Q: Which part of the target does this antibody cover? The target is a post-transcriptional regulator from Bacillaceae, perhaps one domain of it, and the antibody sits across two helices and a charged loop beside them. These are the sequences, with each antibody chain numbered straight through from its first residue.
Target: MTVHLYEKYREDVAVVLSSKLDEFKVFDYDQVSEDDLWNFLLTKKWRKPREDVHIYEIVRDILSVKVSDFISFQTVEHLKGTDWFSDAGASELEELLKK
Starting antibody, HC then LC: VH: QVQLQQSDAELVKPGASVKISCKASGYTGTDLFIHWVKQKPEQGLEWIGYILPELGYAKYNEKFKGKATLTADKSSSTAYMQLNSLTSEDSAVYFCKMEPLDYWGQGTTLTVSS VL: DIVMTQSQKFMSTSLGNRVSVTCKASQNIRKHVAWFQQKPGQSPKTLIYSASKRFSGVPDRFTGSGSGTDFTLTINNVQSEDLAEYFCQQDYGLTNTFGGGTKLEIK

A: HC lies mostly on the helices. Its F33, L52, L55 and Y57 meet a greasy strip that includes target V15, V16, I55 and V59, while E99 and P100 rest on target Y56. Charge pairs flank the strip: HC D31 with target R60, and HC K59 with target D12. LC covers the loop, where H32, S50, K53 and D91 meet target residues from E51 to H54, and LC Y92 reaches target K8. No binding has been measured; the structures and the effects described here all come from a prediction model.

Q: Take the starting antibody as the reference. What does HC E99D do, in CDR-H3?

A: The mutant is inferior by the score, so the reference stays. Both side chains are acidic, aspartate being the shorter, and both pack against target Y56. The contacts therefore don't explain the drop.

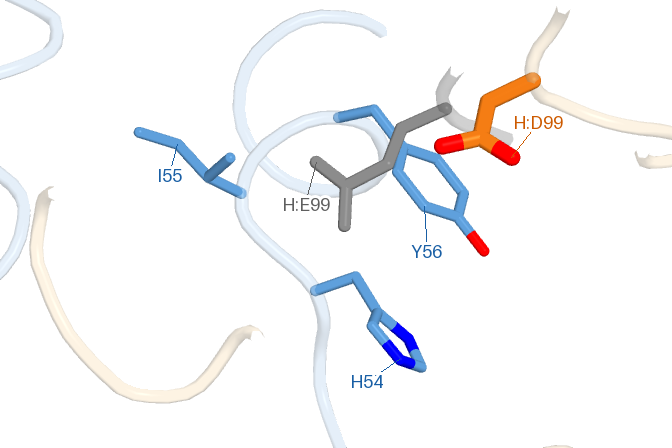
Close-up of HC E99D, with the old side chain in gray, the new one in orange and target residues H54, I55 and Y56 in blue. Only one of the repeated predictions is pictured each time, with dashes for its possible hydrogen bonds; only those that persist from model to model count as bonds in the text.

Q: And LC Y92E, in CDR-L3, where the tyrosine packs on target K8?

A: Predicted binding is reduced, and the reference is kept. Glutamate does form a salt bridge with target K8, plus a hydrogen bond from its own backbone. Nearby, however, LC S50 loses its packing on target D52 and LC D91 its hydrogen bond to target H54. Those losses may outweigh the new charge pair.

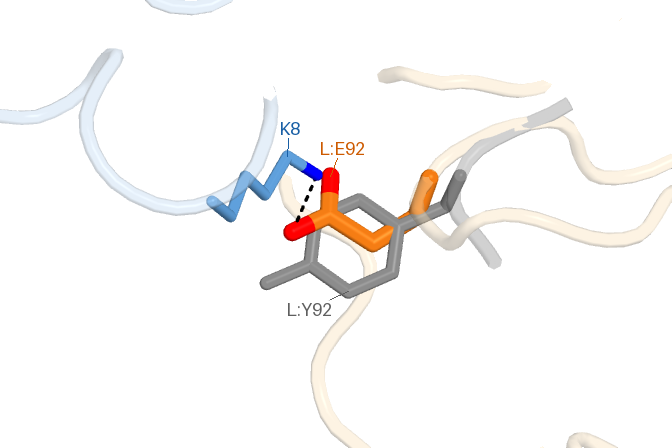
Close-up of LC Y92E beside target residue K8.

Q: In CDR-L1, what about LC K31L?

A: This mutant is superior by the score and becomes the reference. The lysine has no steady partner on the target, whereas the leucine packs on target D52. A plausible reason is that a greasy side chain gains more by settling at this edge than a mobile charged one does.

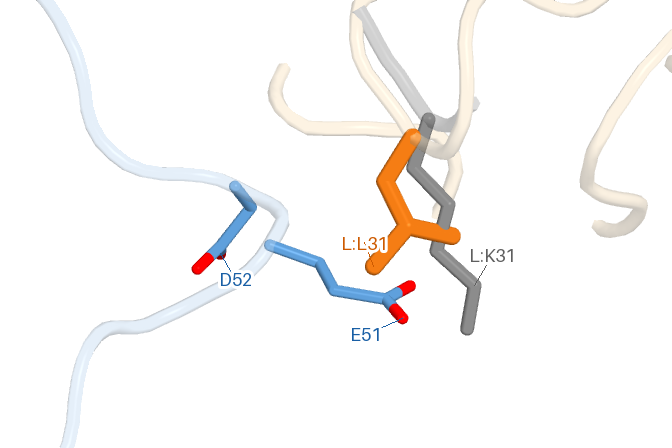
Close-up of LC K31L with target residues E51 and D52.

Q: With LC L31 in place, how does HC L55I fare? This CDR-H2 leucine packs on target V15, V16 and S19.

A: Much worse: predicted binding is strongly reduced, and the reference is unchanged. Isoleucine still packs on target V15 and V16 but loses S19. The two side chains are equally greasy and equal in size, so the different branching probably costs the fit.

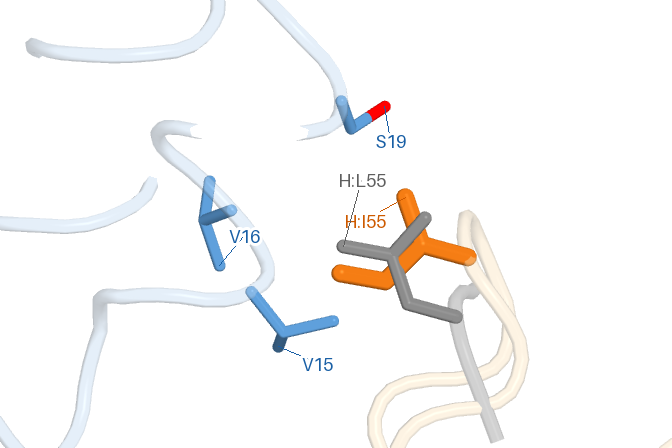
Close-up of HC L55I with target residues V15, V16 and S19.

Q: What happens with HC P100L, in CDR-H3, where the proline packs on target Y56?

A: The mutant is far inferior by the score, and P100 stays. The leucine side chain has no settled position in the model, so the packing on target Y56 is no longer dependable. Proline is rigid and leucine flexible, which may be why the loop suffers.

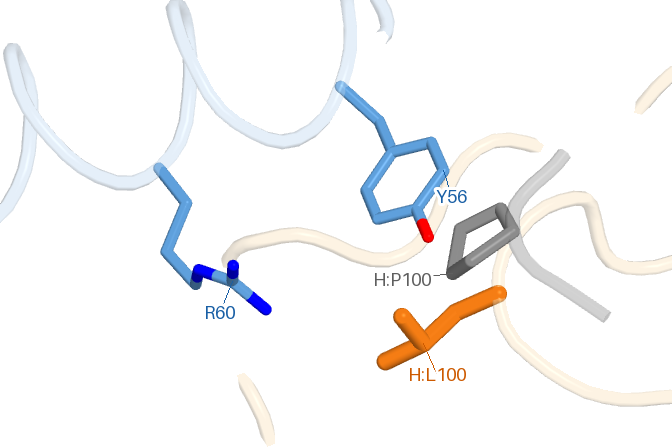
Close-up of HC P100L with target residues Y56 and R60.

Q: Next, HC D31E in CDR-H1. The aspartate packs on target Y56 and R60 and forms a salt bridge with R60.

A: Predicted binding is reduced, so the reference keeps D31. The longer glutamate touches target V59 as well as Y56 and R60, but the salt bridge is gone, and HC K59 no longer packs on target D12. Losing the charge pair is the likelier cost.

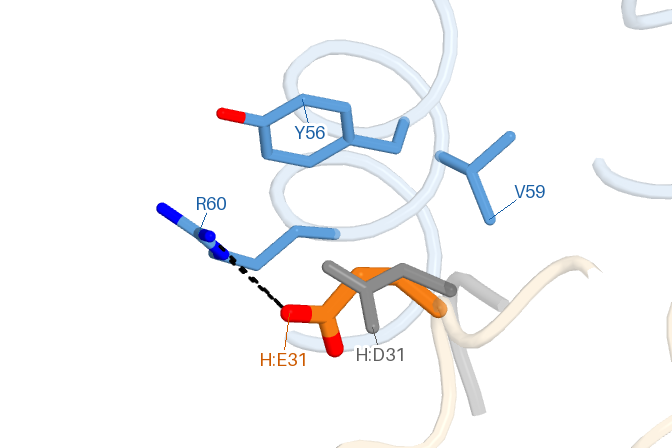
Close-up of HC D31E with target residues Y56, V59 and R60.

Q: And LC S50D in CDR-L2, where the serine packs on target D52?

A: It is inferior by the score, and the serine remains. Aspartate gains a hydrogen bond to target H54 and packs on both H54 and D52. It also brings a negative charge close to the negative D52, and that repulsion probably offsets the gain.

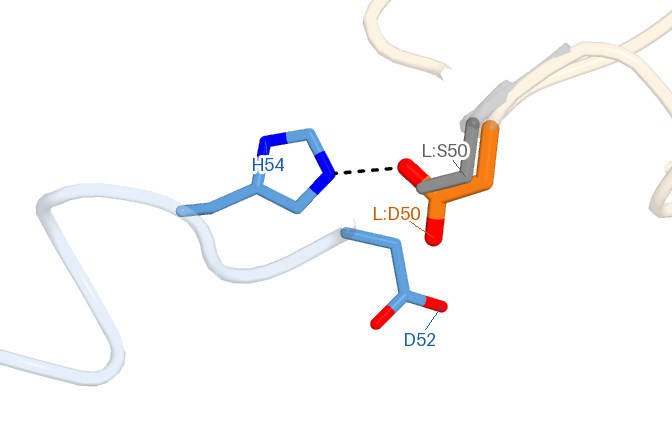
Close-up of LC S50D with target residues D52 and H54.

Q: Back to CDR-H2: what does HC L55Y do?

A: Predicted binding is improved, and this mutant is the new reference. Tyrosine packs on the same three target residues as leucine: V15, V16 and S19. Its larger aromatic ring may simply cover more of that greasy patch. Nearby, HC D31 shifts its packing from target Y56 to V59.

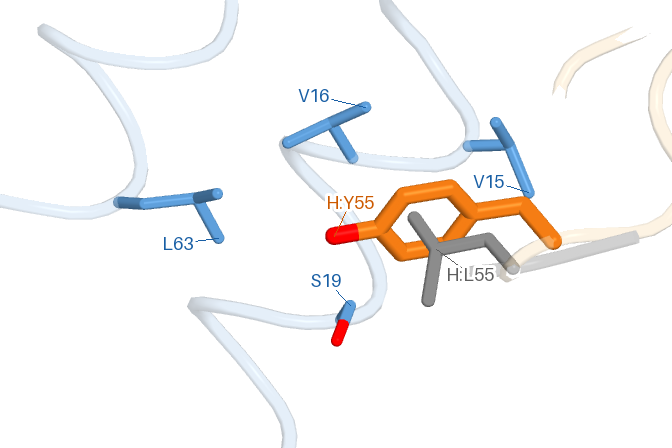
Close-up of HC L55Y with target residues V15, V16, S19 and L63.

Q: Now a double mutant on that reference, HC D31E/HC Y55F?

A: It is superior by the score and takes over as the reference. E31 packs on target Y56, V59 and R60, and this time the salt bridge with R60 is present. F55 keeps target V15, V16 and S19 and adds L63, which may suit a ring without a hydroxyl. HC Y57 loses a hydrogen bond to target D12. The gain belongs to the pair, since neither mutation is tested alone on this reference.

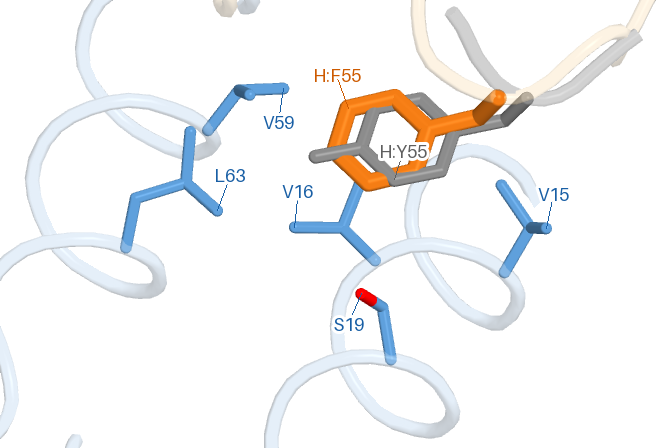
Close-up of HC Y55F, from the double mutant, with target residues V15, V16, S19, V59 and L63.

Q: How does HC P100G behave on this new reference?

A: Predicted binding is reduced, and the reference holds. The proline's packing on target Y56 shrinks to a marginal touch, as glycine has no side chain to offer. Glycine also makes a loop more flexible, so lost rigidity may again contribute.

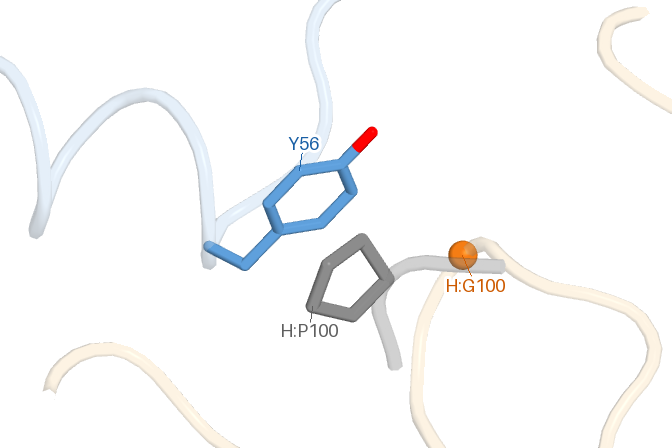
Close-up of HC P100G, the old binder laid onto the new pose, with target residue Y56.

Q: What about HC T30E/HC E99D, which changes CDR-H1 and CDR-H3 together?

A: Predicted binding is unchanged, and the reference is not replaced. Residue 30 only grazes target L63, as threonine or as glutamate. Residue 99 packs on target Y56 in either form. With so little altered at the interface, a flat result is unsurprising.

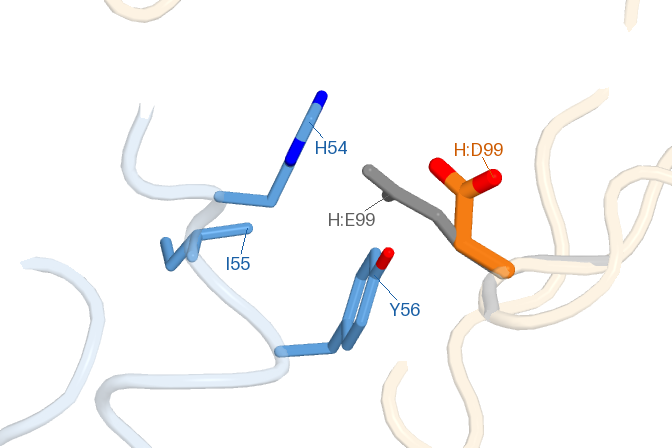
Close-up of HC E99D, from the double mutant, with target residues H54, I55 and Y56.

Q: And HC L52F/LC H32V? The leucine, in CDR-H2, lightly touches target V16 and V59; the histidine, in CDR-L1, packs on target D52.

A: This double mutant is far inferior by the score, so the reference stands. F52 packs more firmly on target V16 and V59. V32, though, leaves only slight contacts and loses the hydrogen bond that the histidine side chain makes to the backbone of target E51. Elsewhere, HC E31 stops packing on target R60 and HC F55 on L63, despite new hydrogen bonds from HC Y57 to target D12 and LC S50 to D52. Valine's inability to replace the polar contact is a likely factor, but the two mutations are not separated.

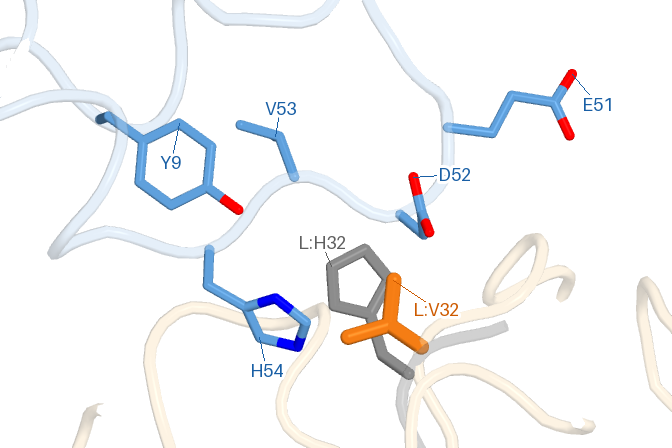
Close-up of LC H32V, from the double mutant, with target residues Y9, E51, D52, V53 and H54.

Q: What does HC E99D do by itself on the current reference?

A: By the score it is level with the reference, which stays. The aspartate still packs on target Y56, and HC Y57 gains a hydrogen bond to target D12. On the starting antibody the same mutation is inferior, so its effect depends on the surroundings in a way the contacts don't explain.

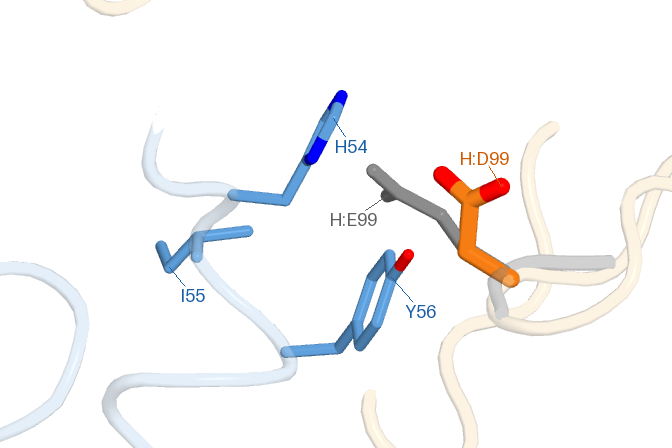
Close-up of HC E99D as a single mutation, with target residues H54, I55 and Y56.

Q: LC D91Q, then, in CDR-L3, where the aspartate hydrogen-bonds to target H54?

A: A large loss: predicted binding is strongly reduced, and D91 stays. The glutamine has no reliable position in the model, and the hydrogen bond to target H54 goes with the aspartate. Glutamine is polar but uncharged, so a negative charge may matter beside this histidine.

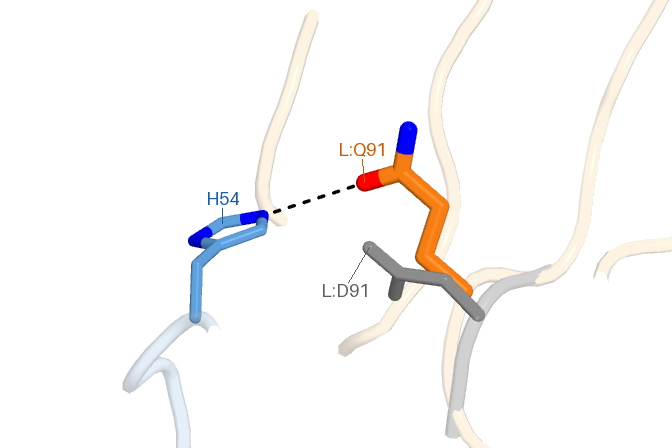
Close-up of LC D91Q with target residue H54.

Q: How about HC E99D/LC F55Q, the second mutation being in CDR-L2?

A: The mutant neither gains nor loses by the score, and the reference is kept. LC residue 55 has no steady contact with the target in either form, which fits the lack of effect. HC D99 packs on target Y56 as the glutamate does.

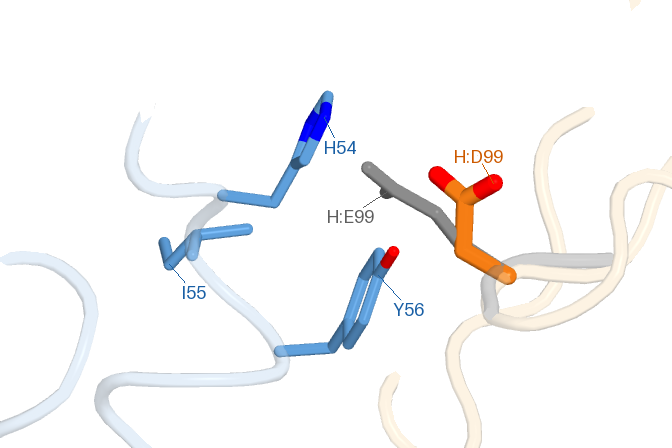
Close-up of HC E99D, from the mutant that also carries LC F55Q, with target residues H54, I55 and Y56.

Q: And HC P100L/LC S50D, combining a CDR-H3 change with one in CDR-L2?

A: It is far inferior by the score, and the reference remains. Here L100 does pack on target Y56, so that contact alone is not enough. D50 gains a hydrogen bond to target H54 but again sits near the like charge of D52. New contacts from HC Y57 and LC L94 to target D12 don't rescue the mutant. A looser CDR-H3 and charge repulsion may both contribute, in unknown shares.

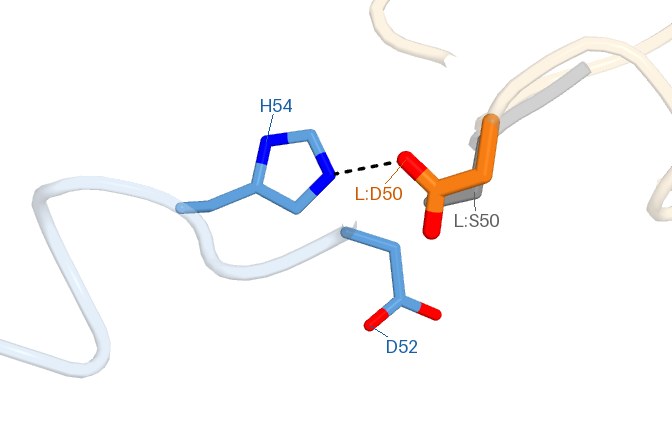
Close-up of LC S50D, from the double mutant, with target residues D52 and H54.

Q: LC G93S, in CDR-L3?

A: Predicted binding is unchanged, so the reference stays. Neither glycine nor serine has a steady contact with the target, and a small polar side chain pointing at nothing should matter little. HC Y57 gains a hydrogen bond to target D12, without visible benefit.

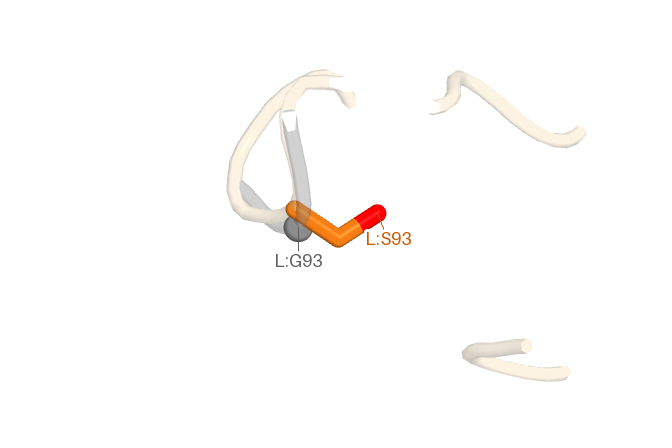
Close-up of LC G93S, with no target residue close enough to be drawn.

Q: Lastly, HC F33W/LC Y92P? F33, in CDR-H1, packs on target I55, Y56 and V59, and Y92 hydrogen-bonds to target K8 through its backbone.

A: Predicted binding is strongly reduced, and the reference is retained. W33 keeps only target I55, perhaps because the bulkier ring fits poorly. P92 loses the bond to target K8 and packs on H54 instead. HC Y50 gains a hydrogen bond to target D12, but HC K59 stops packing there. The two mutations can't be judged apart.

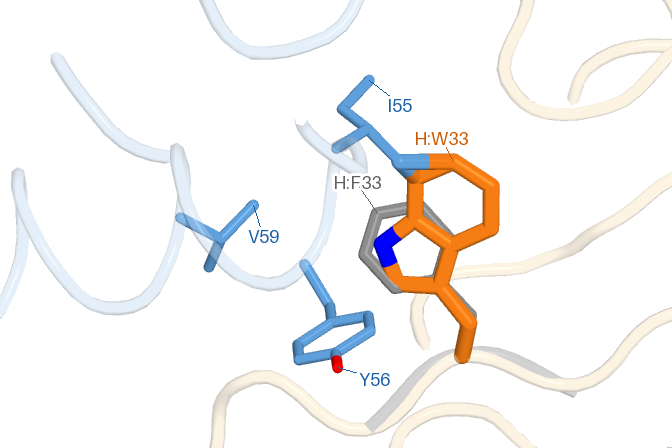
Close-up of HC F33W, from the double mutant, with target residues I55, Y56 and V59.

Q: Which antibody is best overall, then?

A: It is the reference carrying LC K31L, HC D31E and HC L55F, and it is far superior to the starting antibody by the score.
Final antibody, HC then LC: VH: QVQLQQSDAELVKPGASVKISCKASGYTGTELFIHWVKQKPEQGLEWIGYILPEFGYAKYNEKFKGKATLTADKSSSTAYMQLNSLTSEDSAVYFCKMEPLDYWGQGTTLTVSS VL: DIVMTQSQKFMSTSLGNRVSVTCKASQNIRLHVAWFQQKPGQSPKTLIYSASKRFSGVPDRFTGSGSGTDFTLTINNVQSEDLAEYFCQQDYGLTNTFGGGTKLEIK

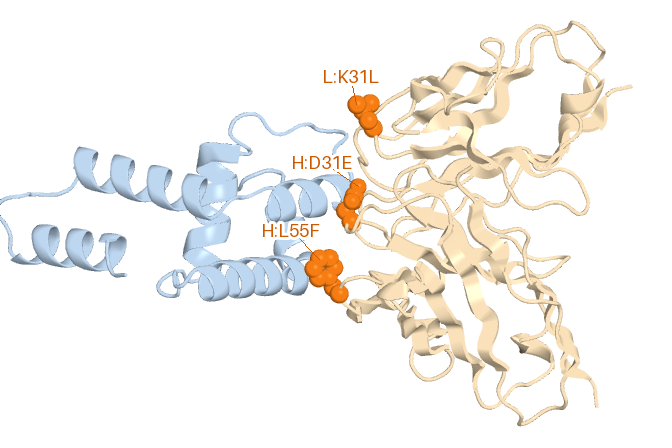
The whole final complex, target pale blue and binder pale orange, with the side chains that differ from the start as orange spheres.

Q: So what does this target want from a binder?

A: On the helices, the predictions favor a large aromatic at HC 55, over target V15, V16 and S19; isoleucine is a poor substitute there. They favor keeping F33, though tryptophan is tested only alongside another mutation. HC 100 should stay proline, since leucine and glycine are each inferior alone. HC 31 needs an acid that actually pairs with target R60: glutamate falls short beside L55 but is part of an improvement beside F55. HC 99 accepts either acid in the later reference, though not in the starting antibody.

On the loop, the predictions favor leucine at LC 31, aspartate at LC 91 facing target H54, and a small neutral residue such as serine at LC 50, because an acid there crowds target D52. Histidine at LC 32 looks worth keeping for its bond to the backbone of target E51, with some doubt, as valine is tried only in a pair. Tyrosine at LC 92 is preferred to glutamate, even though glutamate pairs with target K8. HC K59 and LC K53 offer positive charge to target D12 and D52, but neither is tested by mutation.

The general caution is to avoid trading an established contact for a new one on the strength of charge alone, and to expect little from positions that barely meet the target.